Q: A lysine flanked by two isoleucines marks the strand where this binder meets the DNA-binding protein YbaB of Actinopolymorpha pittospori.

The target sequence is MPFDAASEPGRPVQQAQEAASEIASAVVSAGDPRKVEVTCLATGEIQGIKIATTYLSSASPDELGATLRDTLRAGQEAAADRRAEATAKVLTSLDELTQNLARSMSTMSDQLADVVSNFNRLTFGGK

The starting 80-residue minibinder is SSKVFRMKDKDGNILEIRPIDNGLEVRYYDDDDDGEPEVEARAYYDDDEYIDINLDGPILLSDDFEEYYDDDAEFIEEDD

The predicted pose of the binder on its target:
Amino acid sequence: MPFDAASEPGRPVQQAQEAASEIASAVVSAGDPRKVEVTCLATGEIQGIKIATTYLSSASPDELGATLRDTLRAGQEAAADRRAEATAKVLTSLDELTQNLARSMSTMSDQLADVVSNFNRLTFGGK
Amino acid sequence: SSKVFRMKDKDGNILEIRPIDNGLEVRYYDDDDDGEPEVEARAYYDDDEYIDINLDGPILLSDDFEEYYDDDAEFIEEDD
Repeated sequence: MPFDAASEPGRPVQQAQEAASEIASAVVSAGDPRKVEVTCLATGEIQGIKIATTYLSSASPDELGATLRDTLRAGQEAAADRRAEATAKVLTSLDELTQNLARSMSTMSDQLADVVSNFNRLTFGGK
Repeated sequence: SSKVFRMKDKDGNILEIRPIDNGLEVRYYDDDDDGEPEVEARAYYDDDEYIDINLDGPILLSDDFEEYYDDDAEFIEEDD
């Protein structure tokens, strides 16, 4: 792999900010659009419930209740899955930042060692 | 009789869905409320393919929720 400067410290921070914004605005859906469909934010907040009118008129009350419960549970699970995906992206970005910082610190340590060596040569009579 | 669907999570948050005249009503109560819903929304049937209930407020249930409990849990369902 060629050496690539694309891993600048600002990119992982931008990726983490984008992931956080994605969580705040992401909408997930669950259920069967022919029956009951729910929309949730990735935070888990329930945003809407949509019920097909043909289903509402034909389903027994017990069937409708079970479908509502199952659909709401599926929506919460989908939101949790989306949160897990976004969290993984944040962790990846932070890992990249940590690696970039370690590289930068190693470079600075080498530069400081050179400065100290040169100073000693000038001060203590090395030629 | 009218049927109210209730779901209660482990933190005590409650989501209710009930029929109203020509529509549905959703109410949400958080655990430490004083008996008034935190979110309330209504949607009416009007020949569209869907009743679309848009909720205007934070409705959050924990990952582990179940039907409202009492000795007659069926009281909330049709076959109560």

How do they fit together?

A: Every structure and outcome here is a computed prediction, with no assay behind it. Binder residues I51 and I53 pair backbones with that strand, while Y50 rests on its lysine, K50. The binder's F5, M7, L15 and I17 cover a target helix around L68 and L72.

Q: In what direction, if any, would I17Q/E78D move binding?

A: Sharply downward, by prediction. No reliable bound arrangement emerges. Binder I17 lies against target L68, while E78 has no steady partner, so a polar amide in a greasy contact is the likelier culprit.

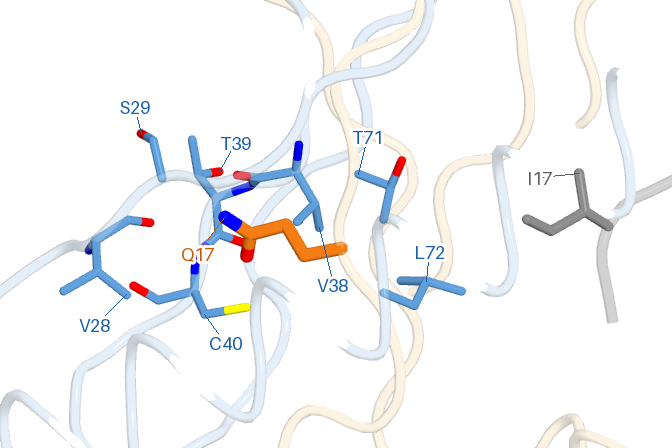
I17Q near target V38 and L72, with the old side chain gray, the new one orange and target residues blue. These views use one predicted model apiece and draw its polar contacts as dashes; the text goes by what most predictions agree on, which may be fewer bonds.

Q: Would you keep the L55N/E78K variant or drop it?

A: Drop it; predicted binding suffers badly, and the docking becomes uncertain. Binder L55 covers target I46, Q47 and G48, and asparagine probably offers too little nonpolar surface there. Position 78 starts with no contact to lose.

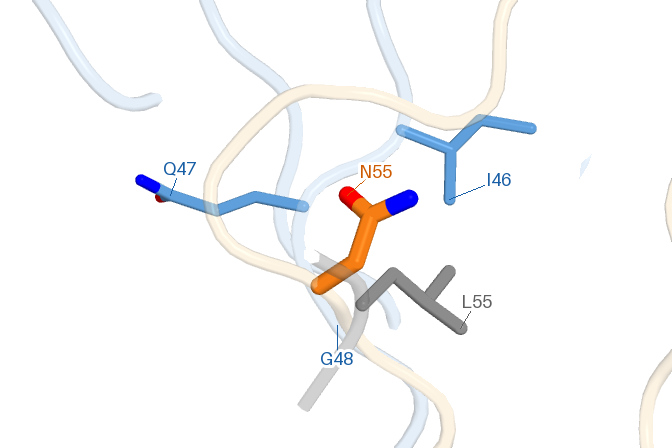
L55N beside target I46, Q47 and G48.

Q: Were the binder to carry E49L/L60H, how would it fare?

A: Likely far worse than the best design so far, with no dependable placement. Binder E49 hydrogen-bonds to target T53 through backbone, which leucine could also supply, and L60 rests on target G44. These contacts don't reveal which swap hurts.

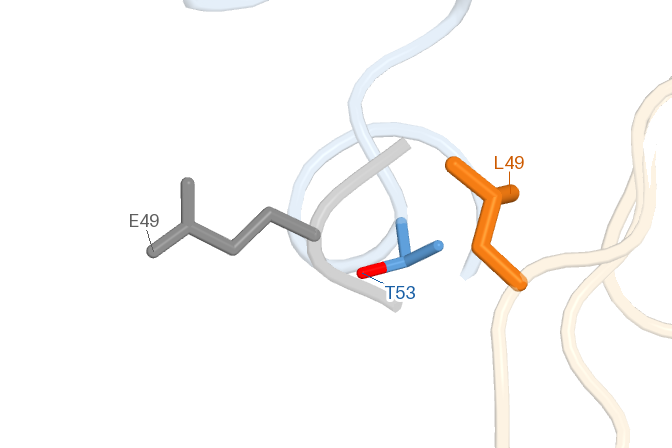
E49L beside target T53.

Q: How would you characterise the impact of Y50L/L60E on the bound state?

A: It is strongly destabilised in the prediction, leaving no trustworthy fit. Binder Y50 spreads its ring over target K50, I51 and A52, which leucine may cover poorly. Glutamate at 60 also puts charge near target E45, so either could matter.

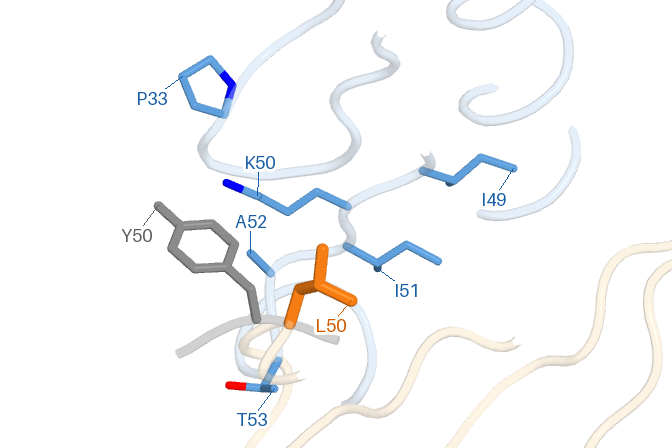
Y50L beside target K50, I51 and A52.

Q: Which way would L55H/D79G move binding?

A: Downward, in the prediction, and the binder's position is unresolved. Histidine brings a polar ring to the patch around target I46, perhaps suiting it less than leucine. Binder D79 has no lasting contact.

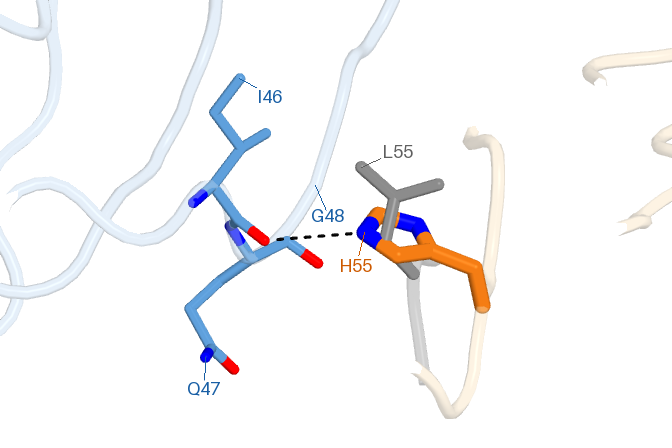
L55H beside target I46, Q47 and G48.

Q: Would you keep L55F/E77W?

A: Keep it; predicted binding improves, making this the best design so far. Binder F55 retains leucine's contacts, including the backbone bond to target Q47, and reaches target I49 too, although binder L61 leaves target I46. W77 finds no steady partner here, so the larger nonpolar ring at 55 plausibly explains the gain, though it isn't isolated.

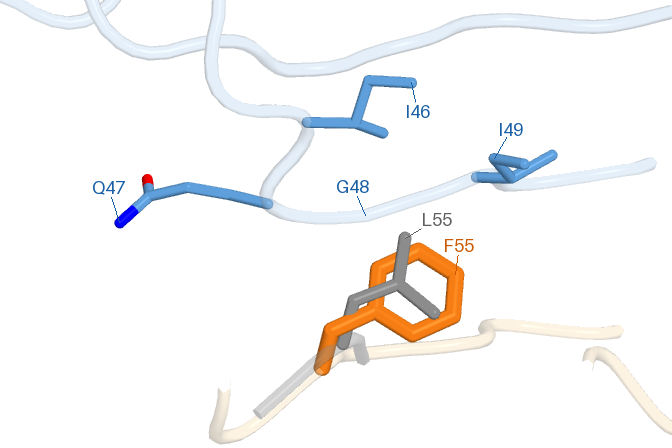
L55F beside target I46, Q47, G48 and I49.

Q: How would a binder with F55L/I59F fare?

A: Likely far worse, with no convincing complex. Leucine gives up the ring that reaches target I49, but it docks in the starting design. That casts suspicion on position 59, where phenylalanine may crowd the backbone bond and packing against target I46.

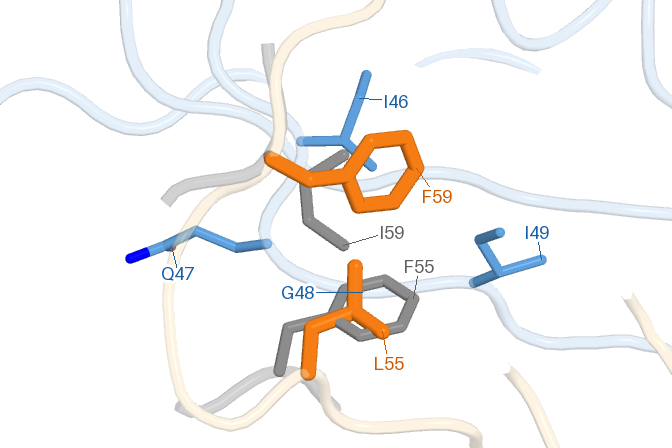
F55L/I59F near target I46 to I49.

Q: What does F5W/L61H do to the bound state?

A: The modelled state is severely destabilised and loses its defined geometry. Binder F5 sits on target G65 and L68, where tryptophan may be too bulky. L61 contributes a backbone hydrogen bond to target Q76, and histidine could disturb that loop.

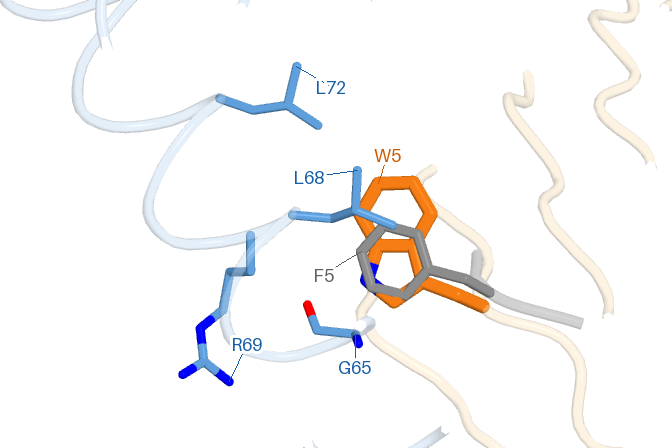
F5W near target G65 and L68.

Q: In what direction would I53A/E67Y move binding?

A: None to speak of; predicted binding stays put, and neither swap carries forward. Binder A53 keeps the backbone bond to target I49. Y67 trades glutamate's salt bridge with target R69 for packing on G65 and R69, while binder F5 gains target P61 and L64. Gains and losses may cancel.

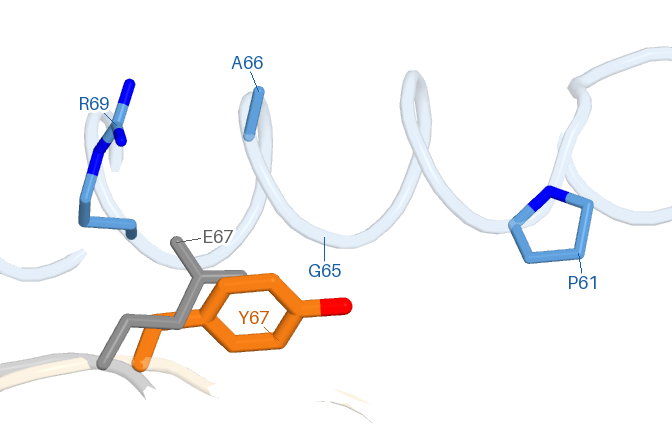
E67Y beside target G65 and R69.

Q: Keep or drop M7F/I51L/I59V/F65I?

A: Keep it; computed binding improves, and all four join the best design so far. Binder F7 spans target L68, R69 and L72, where methionine reaches only L72 in the preceding model. L51 and V59 preserve their backbone bonds, while I65 gives up packing on target R73 and Q76. Broader helix coverage may help, but no swap earns sole credit.

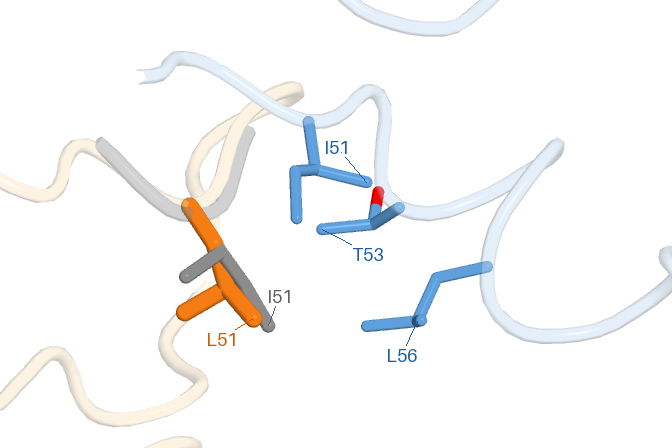
I51L near target I51, T53 and L56.

Q: Were the binder to carry Y50L/I53V/L61E/E66P, how would it compare?

A: Likely far worse, without a settled binding mode. Binder Y50 again loses its ring, and I53 is shortened against target I49. Position 61 puts a charge by target I46, while proline constrains a loop that just grazes target R73. The causes can't be separated.

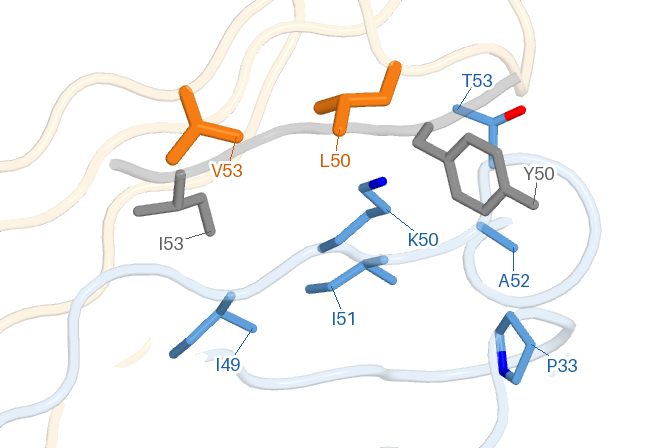
Y50L/I53V along target I49 to T53.

Q: How does K3E/F7L affect the bound state?

A: It is essentially unaltered in the prediction, so the best design so far stands. Binder position 3 loses target P61, as does F5, and L7 touches only target R69. The thinner contacts don't explain the tie, but the ring at 7 appears dispensable.

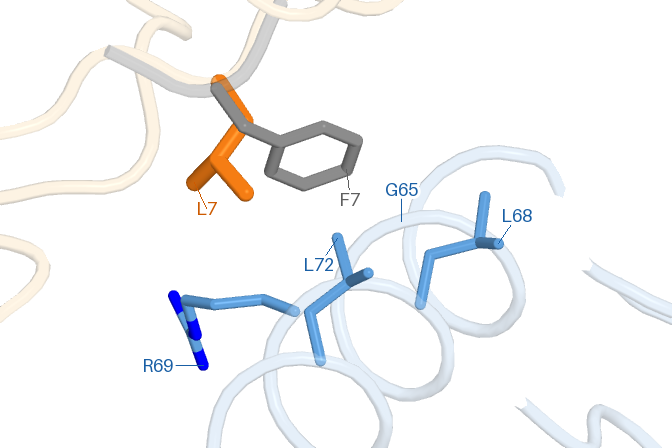
F7L near target L68, R69 and L72.

Q: Where would L24K/E49T/I53M/L60N send binding?

A: Steeply downward, by prediction, with no credible docking. Binder L24 brushes target I51 and L56, an unwelcoming spot for lysine's charge. The other swaps alter residues meeting target T53, I49 and the G44 loop, so blame stays open.

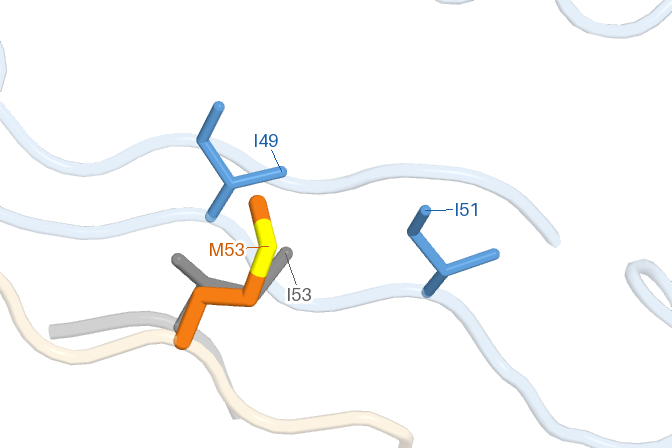
I53M beside target I49 and I51.

Q: Would you keep or drop P19V/I20T?

A: Keep it; binding is expected to improve, and it becomes the best design so far. Binder V19 packs against target L56, where proline makes no steady contact, and L24 settles onto target I51, though L61 slips off target I46. T20 stays unengaged. Valine's nonpolar contact and preference for strands may both contribute.

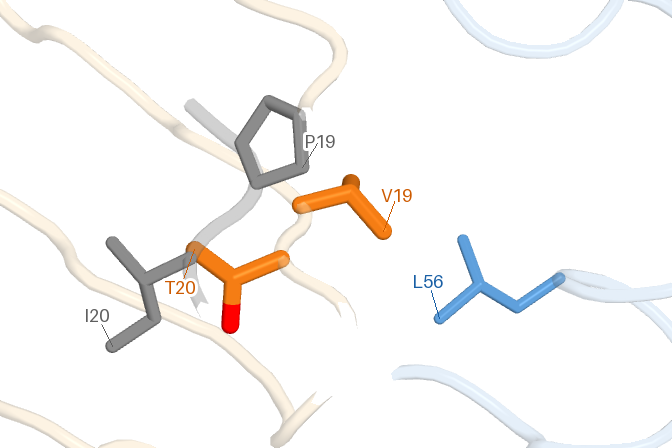
P19V/I20T near target L56.

Q: How would Y45S/P58R fare against that design?

A: Likely worse. Binder Y45 covers target T53 and L56, and serine touches neither. R58 loses proline's faint contact with target E45 and forms no salt bridge. Binder I17 also shifts from target L68 to I49, and L24 leaves target I51, suggesting a rearranged fit.

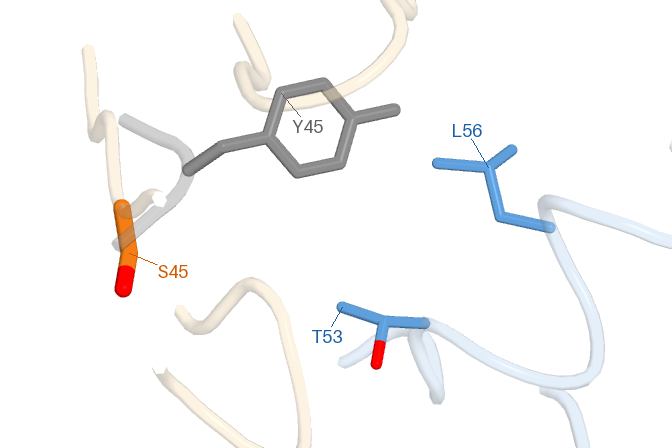
Y45S near target T53 and L56.

Q: What is the impact of I17L/I53G/F55M/F75I on the bound state?

A: It is heavily destabilised in the prediction, with no clear placement left. Rings vanish from binder 55, over target I46 to I49, and from 75, over target G65. Leucine reshapes the contact with target L68, and glycine may loosen the pairing strand. Any of these could contribute.

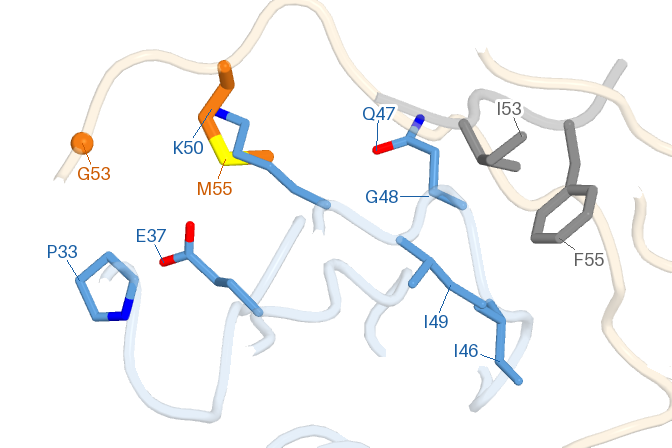
F55M/I53G near target I46 to K50.

Q: Which design comes out best overall?

A: The one carrying M7F/P19V/I20T/I51L/L55F/I59V/F65I/E77W. It is predicted to bind far better than the start, with a confidently modelled interface in which W77 now touches target P61.

Its sequence is SSKVFRFKDKDGNILEIRVTDNGLEVRYYDDDDDGEPEVEARAYYDDDEYLDINFDGPVLLSDDIEEYYDDDAEFIWEDD

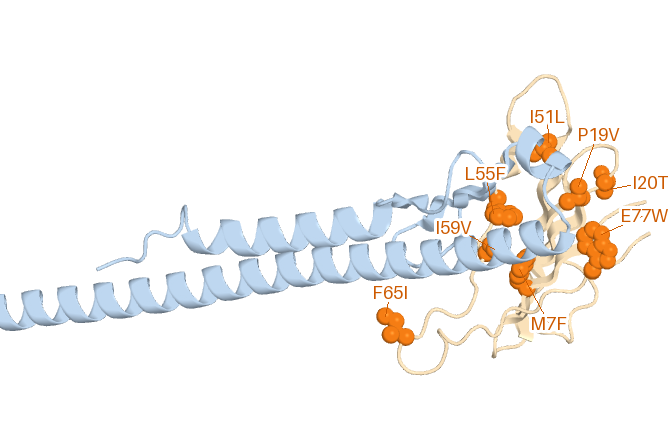
The final complex, with the target pale blue, the binder pale orange and side chains that differ from the start as orange spheres.

Q: What does this target want from a binder?

A: The predictions favor backbone pairing from binder 49, 51, 53, 55 and 59 to target T53, I51, I49, Q47 and I46, surrounded by nonpolar packing. They favor phenylalanine at 55, tyrosines at 45 and 50, valine at 19, leucine at 60, and valine or isoleucine at 59. Against the target helix, they favor phenylalanine at 5, isoleucine at 17 and a hydrophobic residue at 7, which need not be aromatic.

They lean against polar or charged side chains at 17, 24, 55, 60 and 61, extra bulk at 5 or 59, and loss of the rings at 45 and 50. The salt bridge to target R69 looks replaceable. Because every variant combines swaps, each preference remains an inference.